A nanobody against the helical face of a PTS lactose/cellobiose transporter subunit IIA

The site posed a problem of mixed chemistry: its helices exposed methionines, leucines and an isoleucine beside amides, hydroxyls, a histidine and acidic side chains. A binder had to cover the greasy surface while giving the polar groups partners to replace their water. The target was subunit IIA of a PTS lactose/cellobiose transporter from Eubacteriales. All structures and binding effects here were computed, and none was tested experimentally.

Target: MEKQNSLETELETFEDNVMALITNGGSAKSEYVKAIQYSREGKFEKANEIYENATKMYDQAHSVHFSMIGMENMVPRNQMESLLLIHAEDQLNSAETFKILYEEFKELYKMIRN

Starting nanobody: QVQLQESGGGLVQPGGSLRLSCAASGSISSFNIMGWYRQVPGKERELVATILADGETFFADSARGRFTISRGNAKNTVYLQMNNLKPEDTAVYYCWSFTSDGGITHTWGQGTQVTVSS

Here is the predicted structure of the unmutated complex.
């Protein structure tokens, strides 16, 4: 039988959703930082490719987060789940911050090189 | 595709220690979450410890203070150090990986038995 256990794991909606939030939000943050670094090196087309991919991850994380709001069964049930959710929200906020910072640093680095 | 291989399970006396290893092979994203679940027959699988891509670690109450989780240098190996083991730690331990690279993917190892008994 193919991955029956992975389907059961996906049905654990709080853990699946918080882990998706962490991976997409954290990945977006990391990629935005990388895009800033490529911009510092003058590699603006590569930086933009990374930025667009990071934005897809950010949008997915934001969508997951929005769907969790108001769902009673999406409330953390213990300390581990509470800490995971807090971390997930920190990652999402951080990703949004670095998205904005990339947009500002890109323009600054262009001004410096031209 | 990611594949996970656990090792290090076995029989240990109460108060003893055991180190589980999980080697991941295949296409590993640098954004993977990895961790350990355990399952006692007839009960639901329980997340025991997880380590995030940024290195942050999280533990179930039953494991906090006794277990530690770490990644190897290449980030494709995860270790669960279990200290001061108790009979209630007896379970099948599963290495687990989570990624949302192009969709949600869970990957599970085959499981390794940990038995804590006199």
């Amino acid at each position: 039988m193919e991955k029956q256990n992975s389907l059961e794991t996906e049905l654990e909606t709080f853990e699946d959703n918080v882990m998706a939030l962490i991976t997409n939000g954290g990945s977006a943050k990391s990629e935005y930082v990388k895009a800033i670094q490529y911009s510092r090196e003058g590699k603006f087309e590569k930086a933009n490719e990374i930025y667009e991919n990071a934005t897809k991850m950010y949008d997915q994380a934001h969508s997951v987060h929005f769907s969790m709001i108001g769902m009673e069964n999406m409330v953390p049930r213990n300390q581990m789940e509470s800490l995971l959710l807090i971390h997930a929200e920190d990652q999402l906020n951080s990703a949004e911050t670095f998205k904005i910072l990339y947009e500002e640093f890109k323009e600054l680095y262009k001004m410096i090189r031209n | 595709q990611v594949q996970l291989q656990e090792s290090g399970g076995g029989l240990v006396q109460p108060g003893g220690s055991l180190r589980l290893s999980c080697a991941a092979s295949g296409s590993i994203s640098s954004f993977n979450i990895m961790g350990w679940y355990r399952q006692v027959p007839g009960k639901e699988r329980e997340l025991v410890a997880t380590i995030l891509a940024d290195g942050e670690t999280f533990f179930a109450d039953s494991a906090r203070g006794r277990f530690t989780i770490s990644r190897g240098n290449a980030k494709n190996t995860v270790y669960l150090q279990m200290n001061n083991l108790k009979p209630e730690d007896t379970a099948v331990y599963y290495c687990w990986s989570f990624t949302s690279d192009g969709g949600i993917t869970h990957t599970w190892g085959q499981g390794t038995q940990v038995t804590v008994s006199s």

Numbering is sequential along each chain, without an antibody scheme. Mutations are always in the nanobody. Each mutant was built on and compared with the template, the best design at that point.

1. F58N/F98Q ranked far worse than the starting template. F58 in CDR2 had rested on target M80, L83, L84 and H87, and F98 in CDR3 on target M19, A20 and T23. The mutant had no reliable docked structure. Amides are probably poor covers for these largely nonpolar patches, although the two losses could not be separated.

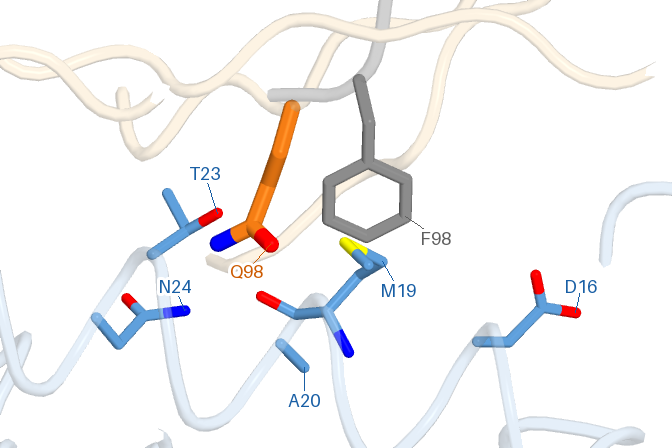
F98Q near target M19, A20 and T23, with the old side chain gray, the new one orange and target residues blue, as in all close-ups. These views use one predicted model apiece and draw its polar contacts as dashes; the text goes by what most predictions agree on, which may be fewer bonds.

2. L52V/F58L underperformed badly in silico. In CDR2, V52 retained the leucine's contacts with target I22 and H87, but L58 reached only L84 and H87, giving up M80 and L83. The nanobody shifted, and its D54 lost a hydrogen bond to H87. The smaller side chains may have been unable to fill the same space.

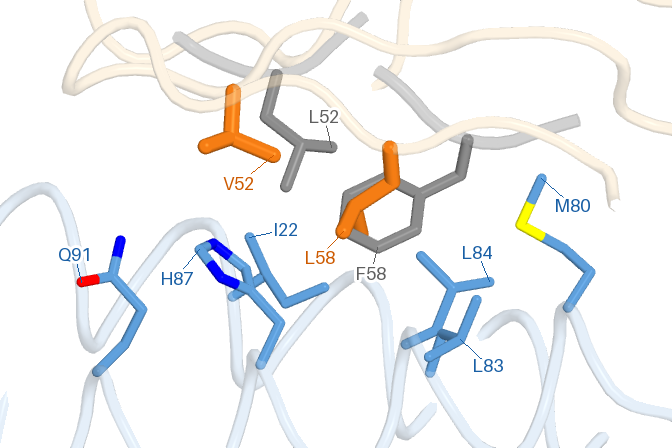
L52V/F58L with target I22, M80, L83, L84 and H87.

3. For F58Y/S100L, the predicted effect was strongly negative. S100 in CDR3 had hydrogen-bonded to target T23 and N24; leucine removed its hydroxyl and added bulk, while tyrosine brought a hydroxyl toward the nonpolar patch around target L83. Either could explain why no dependable binding mode emerged.

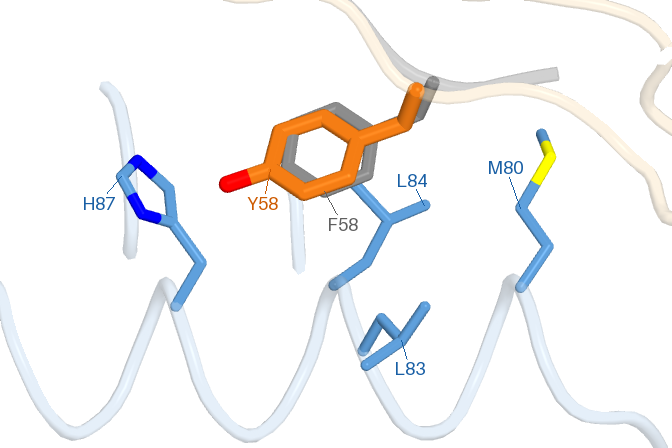
F58Y beside target M80, L83, L84 and H87.

4. F31L/F58T was predicted to destabilize the complex severely. F31 in CDR1 had lain against target S27 and S30, and the mutant could not be placed with confidence. Short, polar threonine seemed unlikely to span the M80-to-H87 patch as F58 had, but the share due to L31 was unknown.

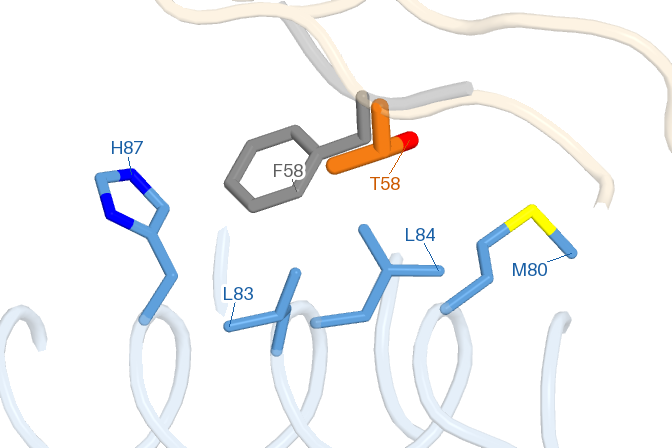
F58T among target M80, L83, L84 and H87.

5. T50K/F98Y ranked far below the template. T50 in CDR2 had only grazed target M19, M80 and L84, so lysine put a long, charged side chain into hydrophobic surroundings. The cost of stripping its water may explain the uncertain docking, though the added hydroxyl at 98 could also have contributed.

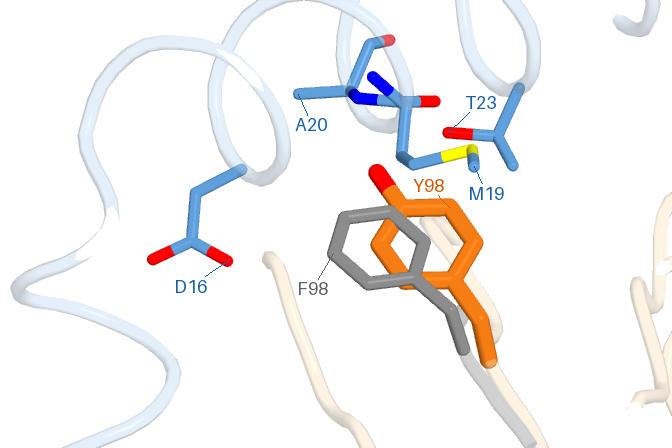
F98Y laid onto the template's pose, near target D16, M19, A20 and T23.

6. T50I/L52F was expected to reduce affinity sharply. Locally both residues gained: I50 settled against target M19, and F52 added L84 to its contacts with I22 and H87. However, I33 in CDR1 lost target I22 and T23, and the nanobody's D54 lost its bond to H87. The extra bulk apparently came at the neighbors' expense.

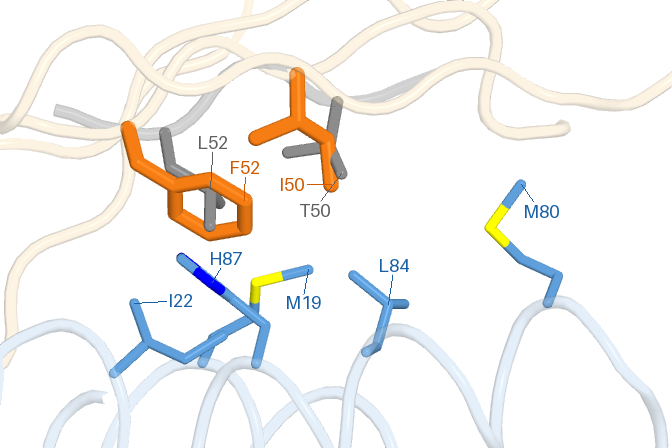
T50I/L52F with target M19, I22, M80, L84 and H87.

7. F58W/F98V underperformed by a wide margin in silico, with no credible complex to inspect. Tryptophan may have been too large for the patch around target L83 and L84, or valine too short to cover M19 and A20 as the F98 ring had.

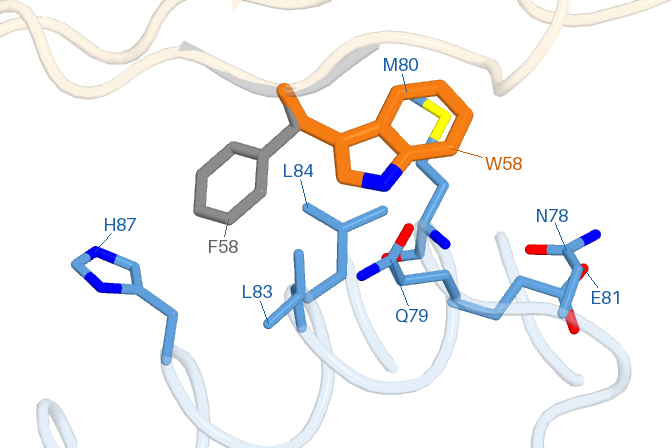
F58W superimposed on the template's pose, near target M80, L83, L84 and H87.

8. F58Y/F98L also ranked far worse. Tyrosine kept a ring facing target L83 and L84, and leucine kept a hydrophobic group facing M19, yet docking was again unreliable. This suggested that shape and exact fit mattered at one or both positions, beyond broad chemical similarity.

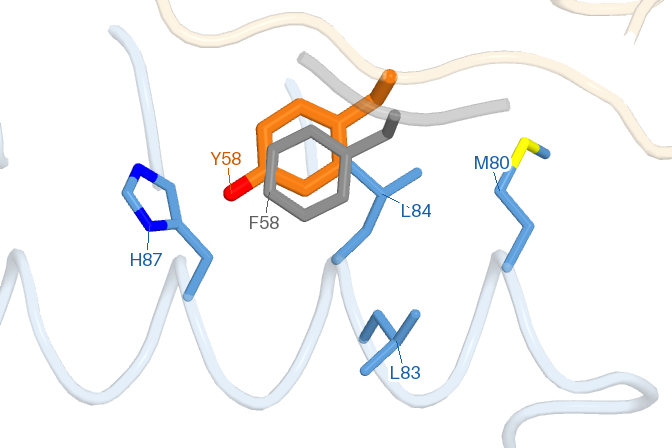
F58Y next to target M80, L83, L84 and H87.

9. D54A/F59W had a large negative predicted effect. In CDR2, D54 had hydrogen-bonded to target H87 and Q91, which alanine's methyl cannot do, while F59 had merely brushed M80. No trustworthy arrangement was found; the missing carboxylate was a plausible cause, as was the bulkier ring.

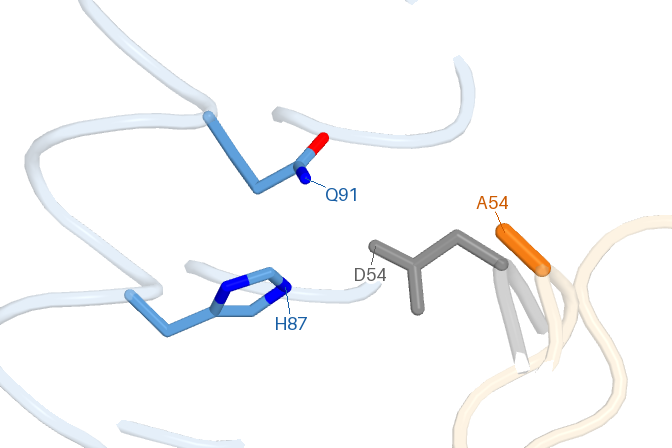
D54A placed on the template's pose, facing target H87 and Q91.

10. I33V/H106A was predicted to destabilize the complex greatly. V33 kept target T23 but lost M19 and I22. In CDR3, A106 gave up the histidine's hydrogen bond to target D16 and only skimmed L7 and T9. The nanobody moved: its I104 met target Q60, but D54 lost H87 and Q91, and E56 left H87. Trimming these side chains seemed to disturb even the CDR2 contacts.

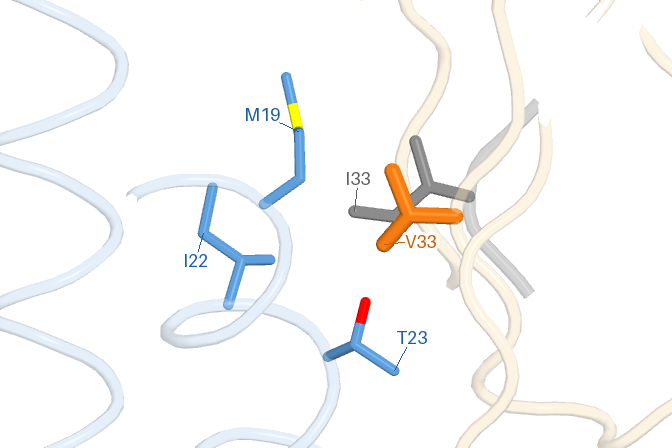
I33V against target M19, I22 and T23.

11. F58L/I104L ranked much worse, and its position on the target was unresolved. I104 in CDR3 had made only glancing contact with target E10 and A20. With leucine at 58 having already appeared in a poor mutant, the lost ring was the likelier cause.

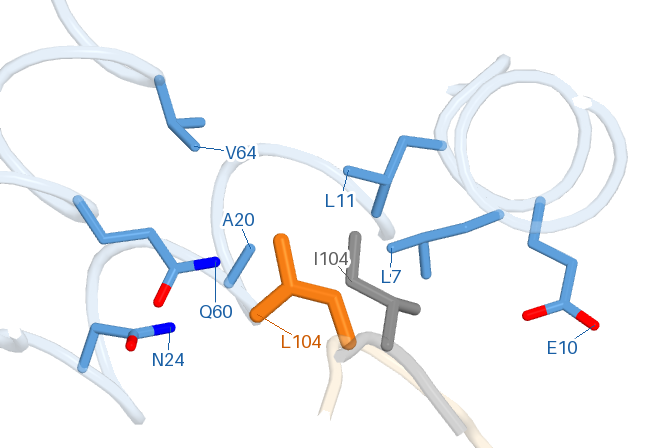
I104L near target L7, E10, L11 and A20.

12. E56D/F98S was expected to reduce affinity substantially and gave no convincing model. Aspartate kept the charge but shortened a CDR2 side chain that had leaned on target H87. Serine removed the ring over target M19, A20 and T23, probably the more disruptive change.

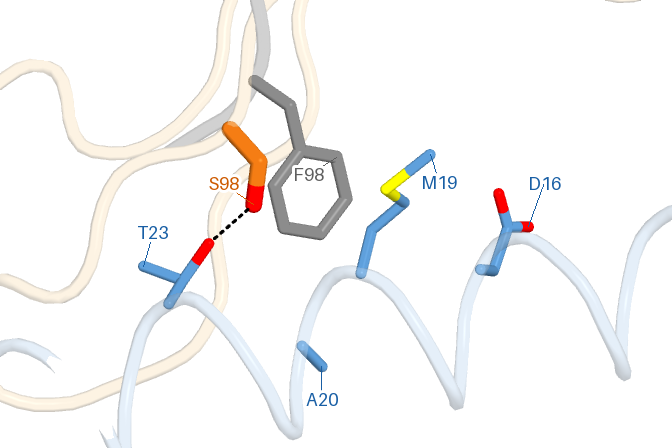
F98S beside target D16, M19, A20 and T23.

13. F31N/D101V outperformed the template in silico. D101 in CDR3 had made no steady contact, whereas V101 nestled against target T23, N24 and M57. N31 traded the ring's packing on target S27 and S30 for a hydrogen bond to S27. An amide plausibly suited the serine, and valine the methionine, but neither mutation was tested alone. This mutant became the template.

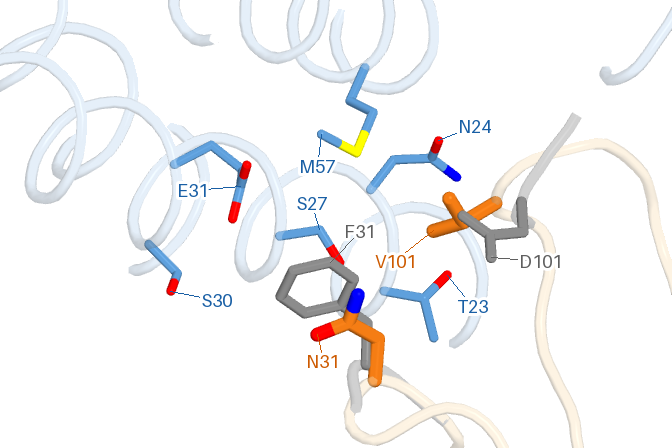
F31N/D101V with target T23, N24, S27, S30 and M57.

14. N31Y/D54L ranked far worse than the new template. N31 had hydrogen-bonded to target S27 and D54 to H87; both gave way to larger, more hydrophobic residues, and the docking became uncertain. The starting design had accommodated a ring at 31, so suspicion fell more on losing D54, as in mutant 9.

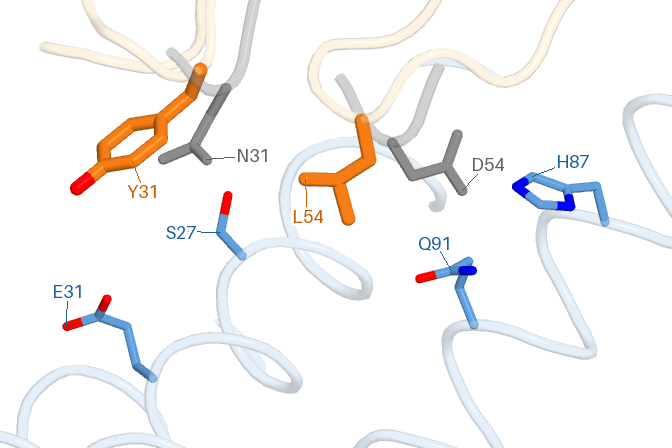
N31Y/D54L overlaid on the template's pose, near target S27, E31, H87 and Q91.

15. With L52W/F59L, the predicted effect was heavily negative, and no well-defined complex formed in the model. L52 had fitted against target I22 and H87, while F59 hardly reached M80. Since valine and phenylalanine at 52 had also appeared in poor mutants, that space may be sized for leucine.

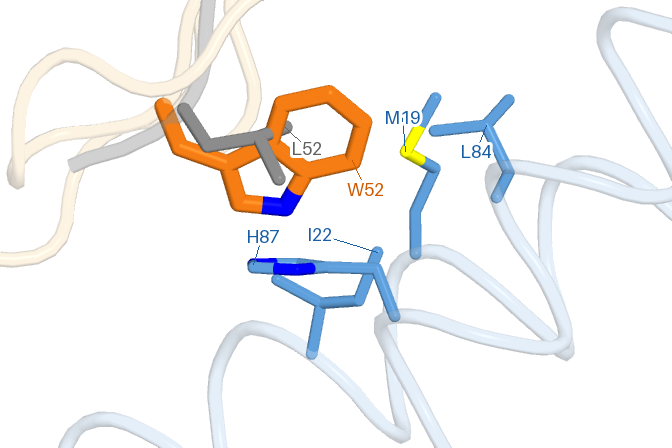
L52W set onto the template's pose, among target M19, I22, L84 and H87.

16. S100A/H106K was predicted to stabilize the complex. H106, by now only marginally in contact with target D16, gave way to a lysine that lay against D16 and formed a salt bridge. A100 kept the serine's packing on target L7 and A20, and a backbone hydrogen bond to T23 stood in for the earlier bonds to T23 and N24. The nanobody's F98 also gained D16, and the V101 backbone bonded to N24. Charge pairing and a closer-fitting loop probably helped, in unknown proportions, and both mutations were kept.

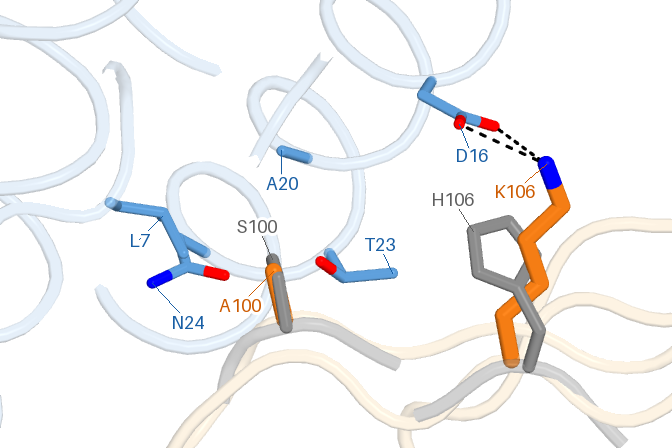
S100A/H106K with target L7, D16, A20, T23 and N24.

The best design overall was mutant 16, carrying F31N/S100A/D101V/H106K. It ranked far better than the start and had a confidently modeled interface.

Final nanobody: QVQLQESGGGLVQPGGSLRLSCAASGSISSNNIMGWYRQVPGKERELVATILADGETFFADSARGRFTISRGNAKNTVYLQMNNLKPEDTAVYYCWSFTAVGGITKTWGQGTQVTVSS

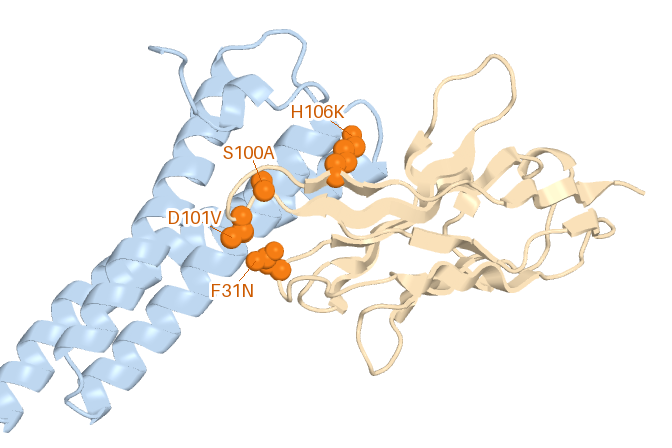
The final complex, with the target pale blue, the nanobody pale orange and side chains that differ from the start as orange spheres.

For this target, the predictions favored a closely fitted hydrophobic center: F58 over target M80, L83, L84 and H87, F98 over M19 and A20, and medium aliphatic residues, I33 and L52, against I22. The nanobody's L47, T50 and W96 completed the cover of the target's M80 and M19. Around that center they favored polar partners, with D54 bonding to target H87, R64 to Q79, and a positive K106 opposite D16. In CDR3, a small residue at 100 and a compact hydrophobe at 101 went with backbone bonds to target T23 and N24 and packing on M57. Asparagine at 31 accompanied a gain, though its S27 bond was not among the final contacts.

The predictions argued against replacing F58, F98 or D54, resizing L52, shortening I33, or adding charge or bulk at 50. Because every mutant changed two positions, these remain inferences, best supported at 58 and 98, where many different replacements accompanied large predicted losses.